Antibody Fv variants against ribosomal protein uL29

The target is large ribosomal subunit protein uL29 from Planctomycetota: MKARELREMSTEQLEALLRETSEALFRLRIQKQTERLASPMEPRMKRRLIARIKTILNERARAEAQKQGA

The starting Fv, with heavy (HC) and light (LC) chains each numbered sequentially: VH: EVQLLESGGGVVQPGGSLRLSCAASGFTFSSSAMNWVRQAPGRGLEWVSAIYPFRGRTYYADSVKGRFTISRDNSKNTLYLQMNSLRAEDTAVYYCAKSQTFYVGGVIAVSPAYWGQGTLVTVSS VL: DIVMTQSPLSLPVTPGEPASISCRSSQSLQNSNGNSFLDWYLQKPGQSPQLLIYLASNRYSGVPDRFSGSGSGTDFTLKISRVEAEDVGVYYCMQSTKEPKTFGQGTRLEIK

Co-folded model of the target and the binder:
Amino acid sequence: MKARELREMSTEQLEALLRETSEALFRLRIQKQTERLASPMEPRMKRRLIARIKTILNERARAEAQKQGA
Amino acid sequence: EVQLLESGGGVVQPGGSLRLSCAASGFTFSSSAMNWVRQAPGRGLEWVSAIYPFRGRTYYADSVKGRFTISRDNSKNTLYLQMNSLRAEDTAVYYCAKSQTFYVGGVIAVSPAYWGQGTLVTVSS
Amino acid sequence: DIVMTQSPLSLPVTPGEPASISCRSSQSLQNSNGNSFLDWYLQKPGQSPQLLIYLASNRYSGVPDRFSGSGSGTDFTLKISRVEAEDVGVYYCMQSTKEPKTFGQGTRLEIK
Repeated sequence: MKARELREMSTEQLEALLRETSEALFRLRIQKQTERLASPMEPRMKRRLIARIKTILNERARAEAQKQGA
Repeated sequence: EVQLLESGGGVVQPGGSLRLSCAASGFTFSSSAMNWVRQAPGRGLEWVSAIYPFRGRTYYADSVKGRFTISRDNSKNTLYLQMNSLRAEDTAVYYCAKSQTFYVGGVIAVSPAYWGQGTLVTVSS
Repeated sequence: DIVMTQSPLSLPVTPGEPASISCRSSQSLQNSNGNSFLDWYLQKPGQSPQLLIYLASNRYSGVPDRFSGSGSGTDFTLKISRVEAEDVGVYYCMQSTKEPKTFGQGTRLEIK
């Protein structure tokens, strides 16, 4: 999912996507310890998505703090 | 079996304070987005505040910002709303609500799907 | 804030007949994929709100199939194909496209 698509989402939608992606990554790590992964690139893709979501959420938090200060 | 039970409502004078609690069970509380929604007597619903799992991020409606503080205690599965500097217009039934995530065709929707019974706050002048 | 406007505000209905409730938003609730972030809730007398419809047209678990939602963008409709006595209450539309979430004024459905 591209950064543009993520920035169209509400903060609540991004929070939900972050939670679901993190749970999915956790399950893949457990599966890797006990079985082969069907897609070896899938954990890396999820880590990248998580990082992008966190970046956007932190940017929004900083922007909201500046508005309250003004 | 999601269960939400609000408490802490009552009668208070303008300028006073109250703390609402919402006891939660039947789901992983620490990873859930939680909401407070209020309904003034004879009026519609108003989303007041939310707390999100990522870094405990909080949101407040403009009408309560600076006066209300949402918090959660994950060890007790309890959501709180600290209400300070109460005004007559804060008189309402306050509902605790848990958001549910829905996936439809690769789209994420988040909707308050589980609601407590509500607790009444009356601010009388 | 996105303003949500419902009509009618009061809806007397004879049991067994259809009912239709309209909801309009001040700006589009549609994302780039064409999905509209519009929910419908019912608040029965003396009860908490309950979710009926999410993403404009999807029935929540346990909601009877006589309830249906339609519409997109800024115009939405909730239909009840045959009203039953248990359907009495206040119906709210709500948008979750932007924070803060905002509700319509409510439509009171009554048995006449």

All structures and outcomes here are computed predictions rather than measurements, and real binding may differ.

HC p.Ser31Asp changes a CDR-H1 serine that hydrogen-bonds to target Arg19 through backbone and side chain. Against the starting design, our initial reference, binding is predicted to be about unchanged, so the reference stays. Aspartate rests against Arg19 without those bonds or a salt bridge, so the opposite charge apparently adds little.

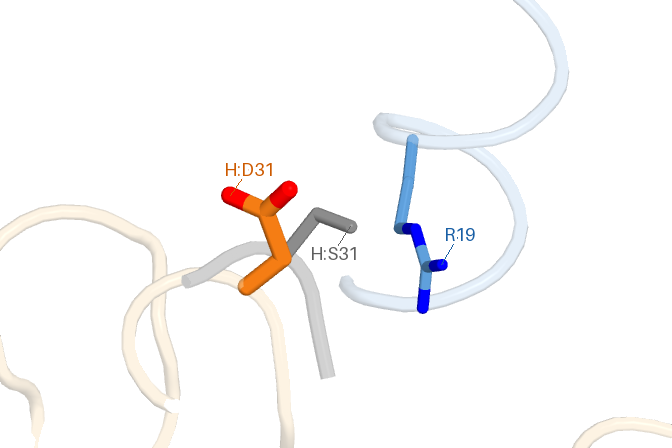
HC p.Ser31Asp is shown beside target Arg19, with the old side chain gray, the new one orange and target residues blue. Each close-up shows one of several predicted models, with close polar atoms joined by dashes; a bond that most other predictions lack is treated as absent in the text.

HC p.Tyr103Arg replaces a CDR-H3 tyrosine that touches and hydrogen-bonds to target Glu20. The variant is expected to associate about as readily as the reference and is not kept. Arginine forms a salt bridge with Glu20, probably trading one polar interaction for another of similar worth.

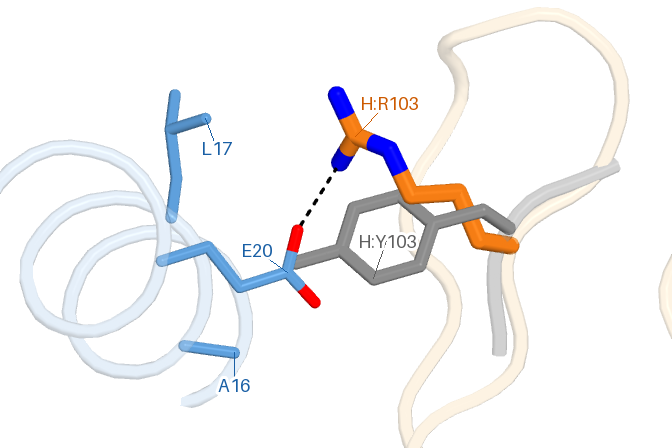
HC p.Tyr103Arg is shown with target Ala16, Leu17 and Glu20.

HC p.Tyr52Trp/HC p.Phe54Lys/LC p.Lys101Phe alters CDR-H2 and CDR-L3. Tyr52 lies against target Glu12 and Glu15, and Lys101 pairs with Glu12. Phe54 contacts target Leu18, Lys54, Leu57 and Asn58, its backbone bonding to Glu15. The modelled interaction weakens, and the set is dropped. No reliable pose emerges, so lost nonpolar packing and lost charge pairing are only suspects.

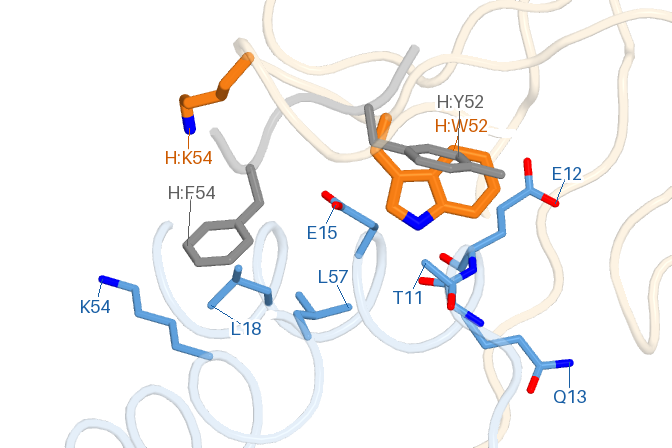
HC p.Tyr52Trp/p.Phe54Lys is overlaid on the reference pose near target Glu12, Glu15, Leu18 and Leu57.

HC p.Arg57Thr shortens a CDR-H2 residue that touches target Thr11, Arg60 and Ala61 and hydrogen-bonds to the Leu57 backbone. Stronger binding is expected, and this becomes the reference. Threonine keeps the Ala61 contact, while HC Thr58 gains hydrogen bonds to target Gln68 and HC Ala33 meets target Glu12. Removing a long cation beside Arg60 may let the loop settle.

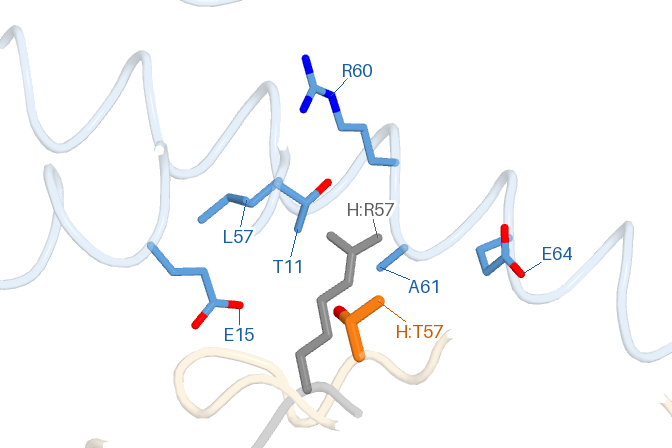
HC p.Arg57Thr is shown with target Thr11, Leu57, Arg60 and Ala61.

HC p.Ser99Arg/p.Tyr103His/p.Val110His changes CDR-H3, where Ser99 hydrogen-bonds to target Glu12, Tyr103 touches Glu20, and Val110 sits against Glu12 and Gln13. The prediction is a far poorer binder, so the reference stands. The Fv cannot be placed confidently. Crowding around Glu12 is plausible, though the mutations' effects cannot be separated here.

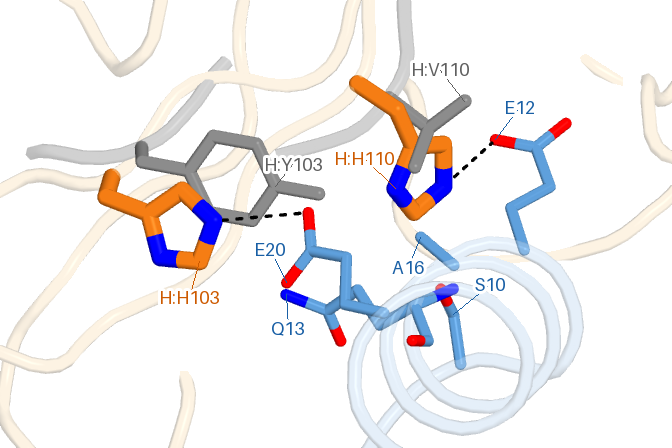
HC p.Tyr103His/p.Val110His is shown with target Glu12, Gln13 and Glu20.

HC p.Arg55Gln replaces a CDR-H2 arginine that contacts and hydrogen-bonds to target Asn58. The variant is predicted to associate about as readily as the reference, which stays. Glutamine keeps the hydrogen bond, suggesting the charge is dispensable, although the loop loses contacts with target Ala61 and Gln68.

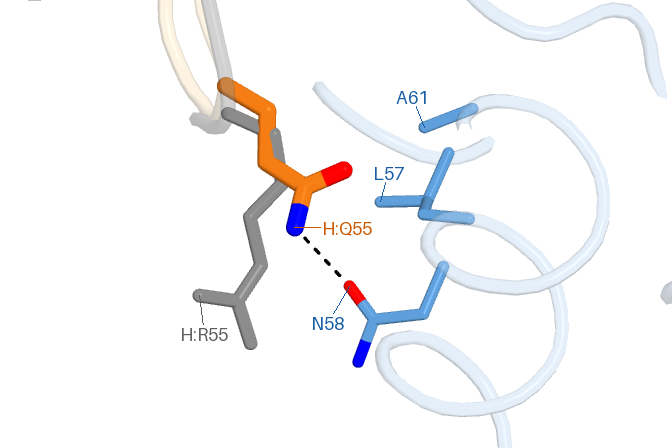
HC p.Arg55Gln is shown with target Leu57, Asn58 and Ala61.

HC p.Val110Tyr puts an aromatic ring where valine meets target Glu12 and Gln13. The computed interaction is greatly weakened, so valine stays. There is no dependable pose to inspect, but the ring is probably too large for the space against this helix.

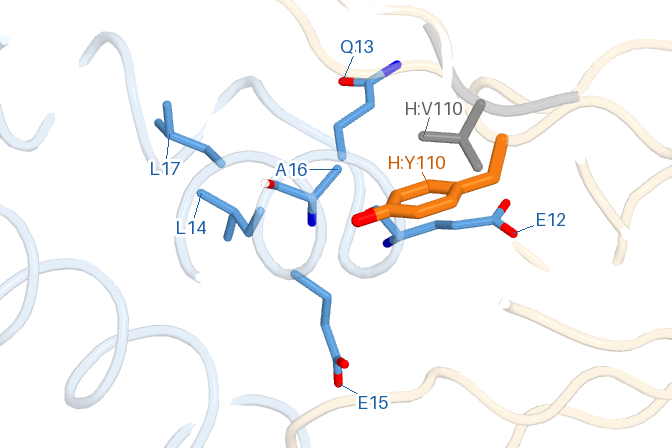
HC p.Val110Tyr is overlaid on the reference pose near target Glu12, Gln13 and Ala16.

HC p.Val110Leu lengthens the same side chain beside target Glu12 and Gln13 while keeping it aliphatic. Much weaker binding is expected, and it is discarded. The pose is again uncertain. Since even one extra carbon is poorly tolerated, valine's compact, beta-branched shape seems to matter.

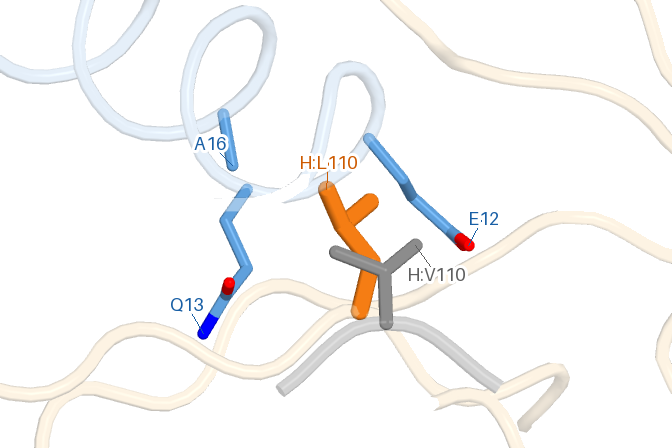
HC p.Val110Leu is shown with target Glu12, Gln13 and Ala16.

HC p.Ala33His enlarges a CDR-H1 residue touching target Glu12. It is predicted to leave the Fv about as good a binder, and is not adopted. Histidine reaches Glu15 too, and LC Ser96 gains a backbone bond to target Gln13, but CDR-H2 loses contacts with target Ala61 and Gln68. The gains and losses may cancel.

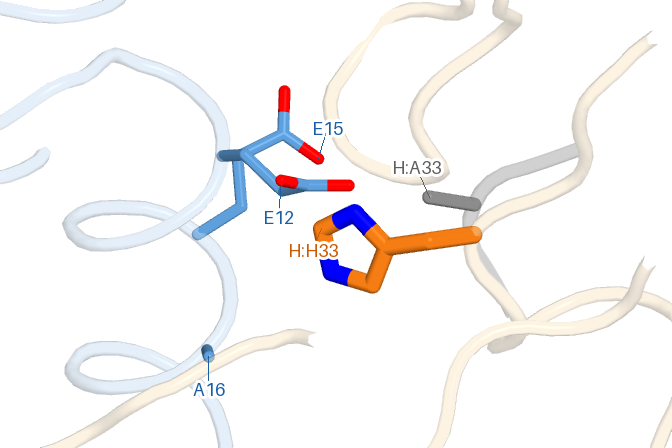
HC p.Ala33His is shown with target Glu12, Glu15 and Ala16.

HC p.Thr58Phe/HC p.Thr101Asn/LC p.Lys101Arg changes residues that respectively hydrogen-bond to target Gln68, graze Ala16 and pair with Glu12. The variant is expected to associate less readily than the reference and is dropped. Phenylalanine lies against target Glu64, asparagine contacts Ala16, and arginine keeps the salt bridge. Losing the Gln68 bonds and HC Tyr59's hold on target Thr11 may explain the decline, though no single mutation can be blamed.

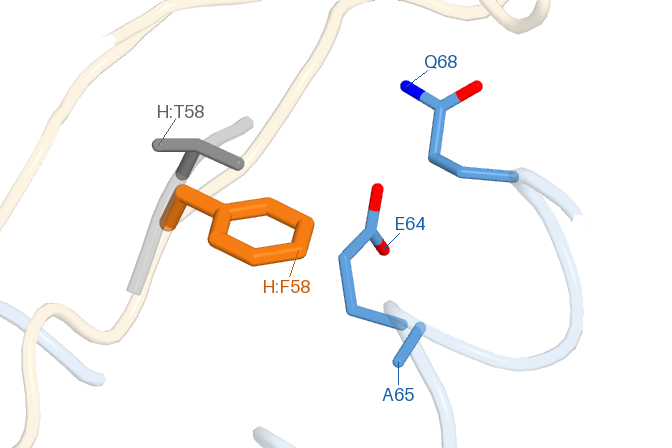
HC p.Thr58Phe is shown with target Glu64, Ala65 and Gln68.

LC p.Phe37Thr replaces the CDR-L1 ring lying against target Gln13. The modelled interaction is much weaker, so phenylalanine stays. No pose is trustworthy, but threonine presumably cannot fill the ring's space against Gln13 or support the neighbouring loops.

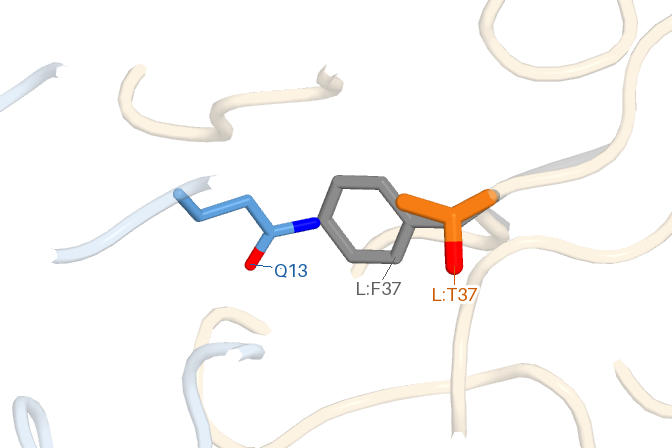
LC p.Phe37Thr is overlaid on the reference pose beside target Gln13.

HC p.Thr57Ile changes the CDR-H2 threonine that touches target Ala61. The variant is expected to bind more strongly and becomes the reference. Isoleucine reaches target Thr11 and Leu57 as well as Ala61. This largely nonpolar patch seems to suit a branched hydrocarbon better than either small, polar threonine or long, charged arginine.

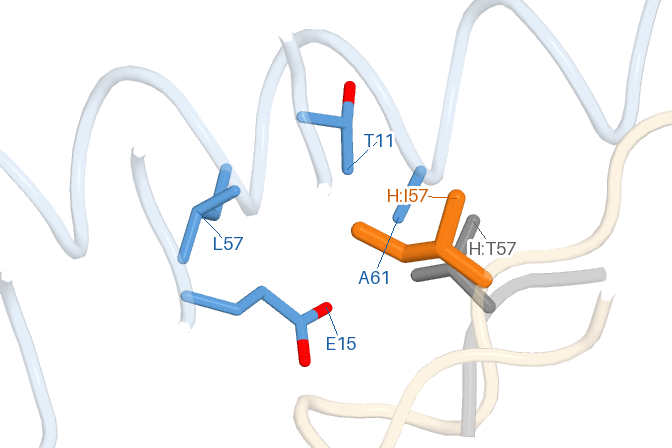
HC p.Thr57Ile is shown with target Thr11, Leu57 and Ala61.

HC p.Tyr59Lys replaces a CDR-H2 tyrosine that hydrogen-bonds to target Thr11 and rests against Thr11 and Glu64. A poorer binder is predicted, and the reference holds. Lysine touches only Thr11, with no salt bridge to Glu64, and HC Phe54 loses target Lys54 and Leu57. The tyrosine ring may help position the whole loop.

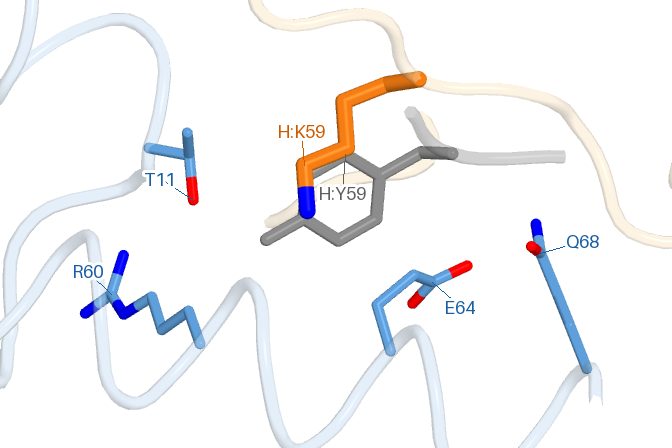
HC p.Tyr59Lys is shown with target Thr11, Arg60, Glu64 and Gln68.

HC p.Ala33Lys puts a positive charge where alanine touches target Glu12. The variant is predicted to associate far less readily and is discarded. Lysine does form a salt bridge, but Glu12 loses its hydrogen bond to HC Ser99 and sits close to the like-charged LC Glu99. Since histidine is tolerated, disruption of this polar network is a likelier cause than bulk alone.

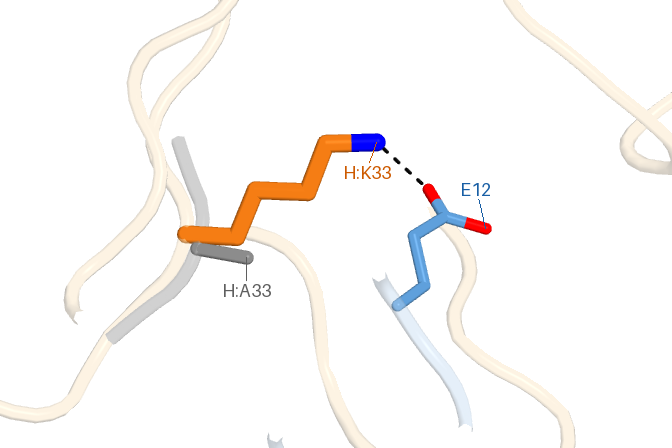
HC p.Ala33Lys is shown beside target Glu12.

HC p.Pro112Leu changes a CDR-H3 residue with no consistent target contact. The computed interaction strengthens, making this the reference. Leucine has no consistent contact either, and the only gain is LC Glu99 touching target Ser10. The contacts hardly explain the result, though replacing proline may relax the loop's backbone.

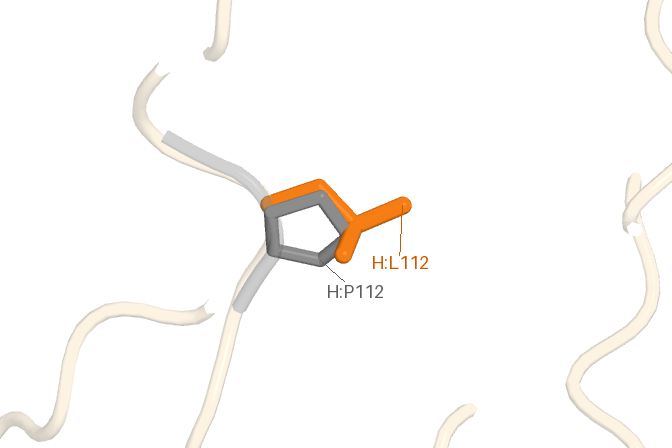
HC p.Pro112Leu is shown with no target residue close enough to draw.

LC p.Glu99Gln neutralizes a CDR-L3 glutamate that touches target Ser10 and Thr11 and hydrogen-bonds to the backbone of Thr11 and Glu12. Far weaker binding is expected, so glutamate stays. Glutamine makes no lasting contact, and a new salt bridge from HC Lys65 to target Glu64 does not compensate. The carboxylate probably caps the start of the target helix, where free backbone NH groups favor a negative charge.

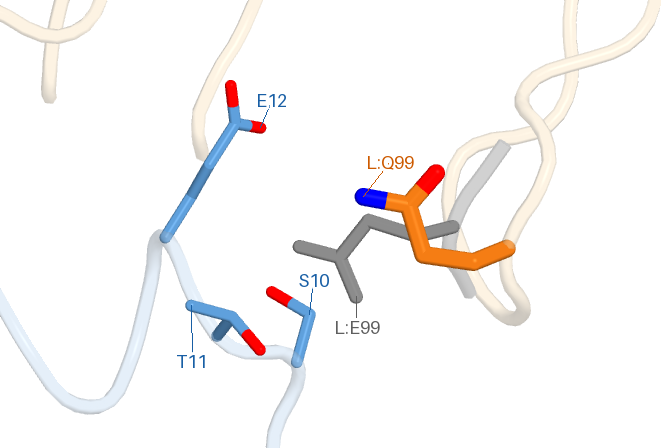
LC p.Glu99Gln is shown with target Ser10, Thr11 and Glu12.

HC p.Pro53His/p.Arg55Tyr/p.Tyr103Arg alters residues that respectively brush target Glu15, hydrogen-bond to Asn58 near Arg62, and touch Glu20. The set is predicted to make a poorer binder and is dropped. Histidine's backbone bonds to Glu15, tyrosine contacts target Leu57 and Asn58 without the hydrogen bond, and arginine pairs with Glu20. HC Phe54 also loses Asn58. Because p.Tyr103Arg alone is neutral in the starting background, suspicion falls on the CDR-H2 pair.

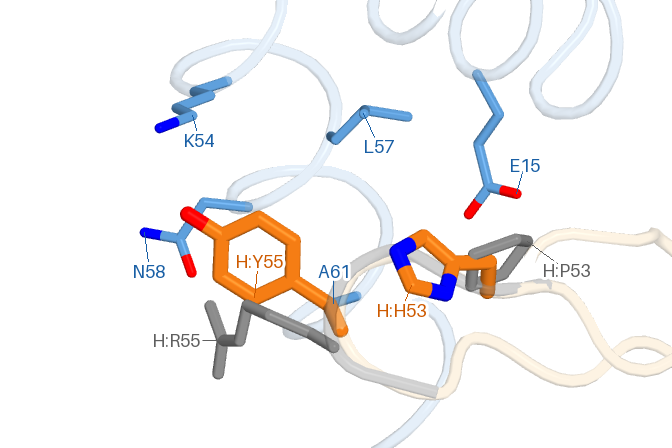
HC p.Pro53His/p.Arg55Tyr is shown with target Glu15, Leu57 and Asn58.

HC p.Phe54Tyr/LC p.Asn33Lys/LC p.Thr97Ala spans CDR-H2, CDR-L1 and CDR-L3. Phe54 sits among target Glu15, Leu18, Lys54, Leu57 and Asn58, while LC Asn33 has no regular contact and LC Thr97 grazes target Ser10. The variant is expected to associate more readily and becomes the reference. Tyrosine keeps the ring's contacts and adds a hydrogen bond to Asn58. Lysine and alanine only brush target Glu5 and Ser10 respectively, and LC Ser32 gains a backbone bond to target Glu8. The new hydroxyl is a plausible contributor, but no variant isolates it.

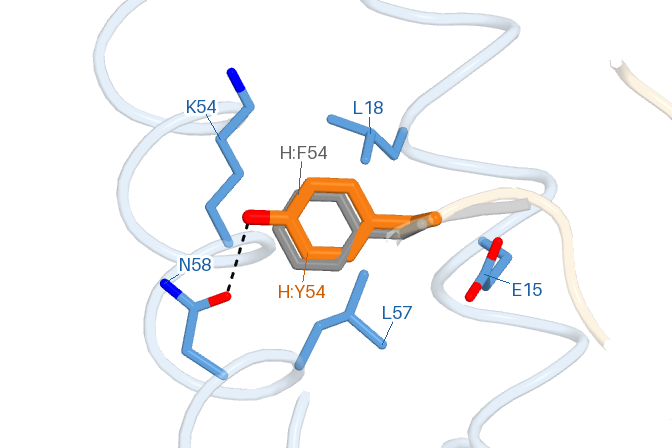
HC p.Phe54Tyr is shown with target Glu15, Leu18, Lys54, Leu57 and Asn58.

The best design overall carries HC p.Phe54Tyr/p.Arg57Ile/p.Pro112Leu and LC p.Asn33Lys/p.Thr97Ala. It is predicted to bind far better than the start, with a confidently modelled interface.

Its sequence is: VH: EVQLLESGGGVVQPGGSLRLSCAASGFTFSSSAMNWVRQAPGRGLEWVSAIYPYRGITYYADSVKGRFTISRDNSKNTLYLQMNSLRAEDTAVYYCAKSQTFYVGGVIAVSLAYWGQGTLVTVSS VL: DIVMTQSPLSLPVTPGEPASISCRSSQSLQNSKGNSFLDWYLQKPGQSPQLLIYLASNRYSGVPDRFSGSGSGTDFTLKISRVEAEDVGVYYCMQSAKEPKTFGQGTRLEIK

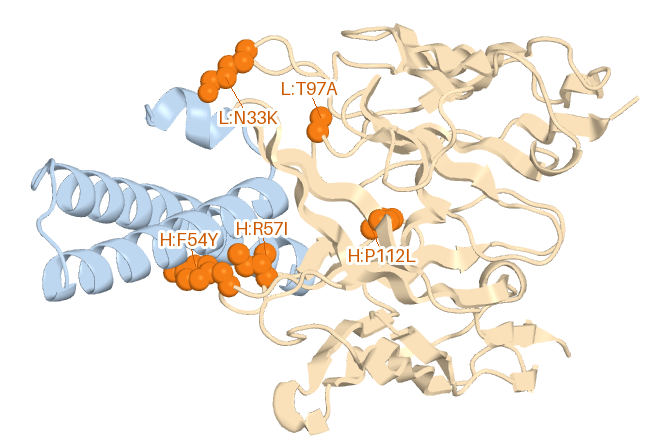
The final complex is shown with the target pale blue, the Fv pale orange and side chains that differ from the start as orange spheres.

For this target, the predictions favor a close polar fit around the helix start at Thr11, Glu12 and Gln13. That means a carboxylate at LC 99 for the backbone, with LC Lys101 and HC Ser99 holding target Glu12. Beside them, they favor compact valine at HC 110 and an aromatic ring at LC 37. In CDR-H2, which spans both target helices, they favor an aromatic at HC 54, a branched nonpolar residue at HC 57, and the hydrogen bonds of HC Thr58 and Tyr59. HC 55 accepts arginine or glutamine, HC 103 accepts tyrosine or arginine, and HC 112, away from the contacts, does better with leucine than proline.

The predictions argue against enlarging HC Val110, shrinking LC Phe37, neutralizing LC Glu99, or placing lysine at HC 33 or HC 59. A target glutamate nearby is not enough reason to add a positive charge, especially when it already has partners.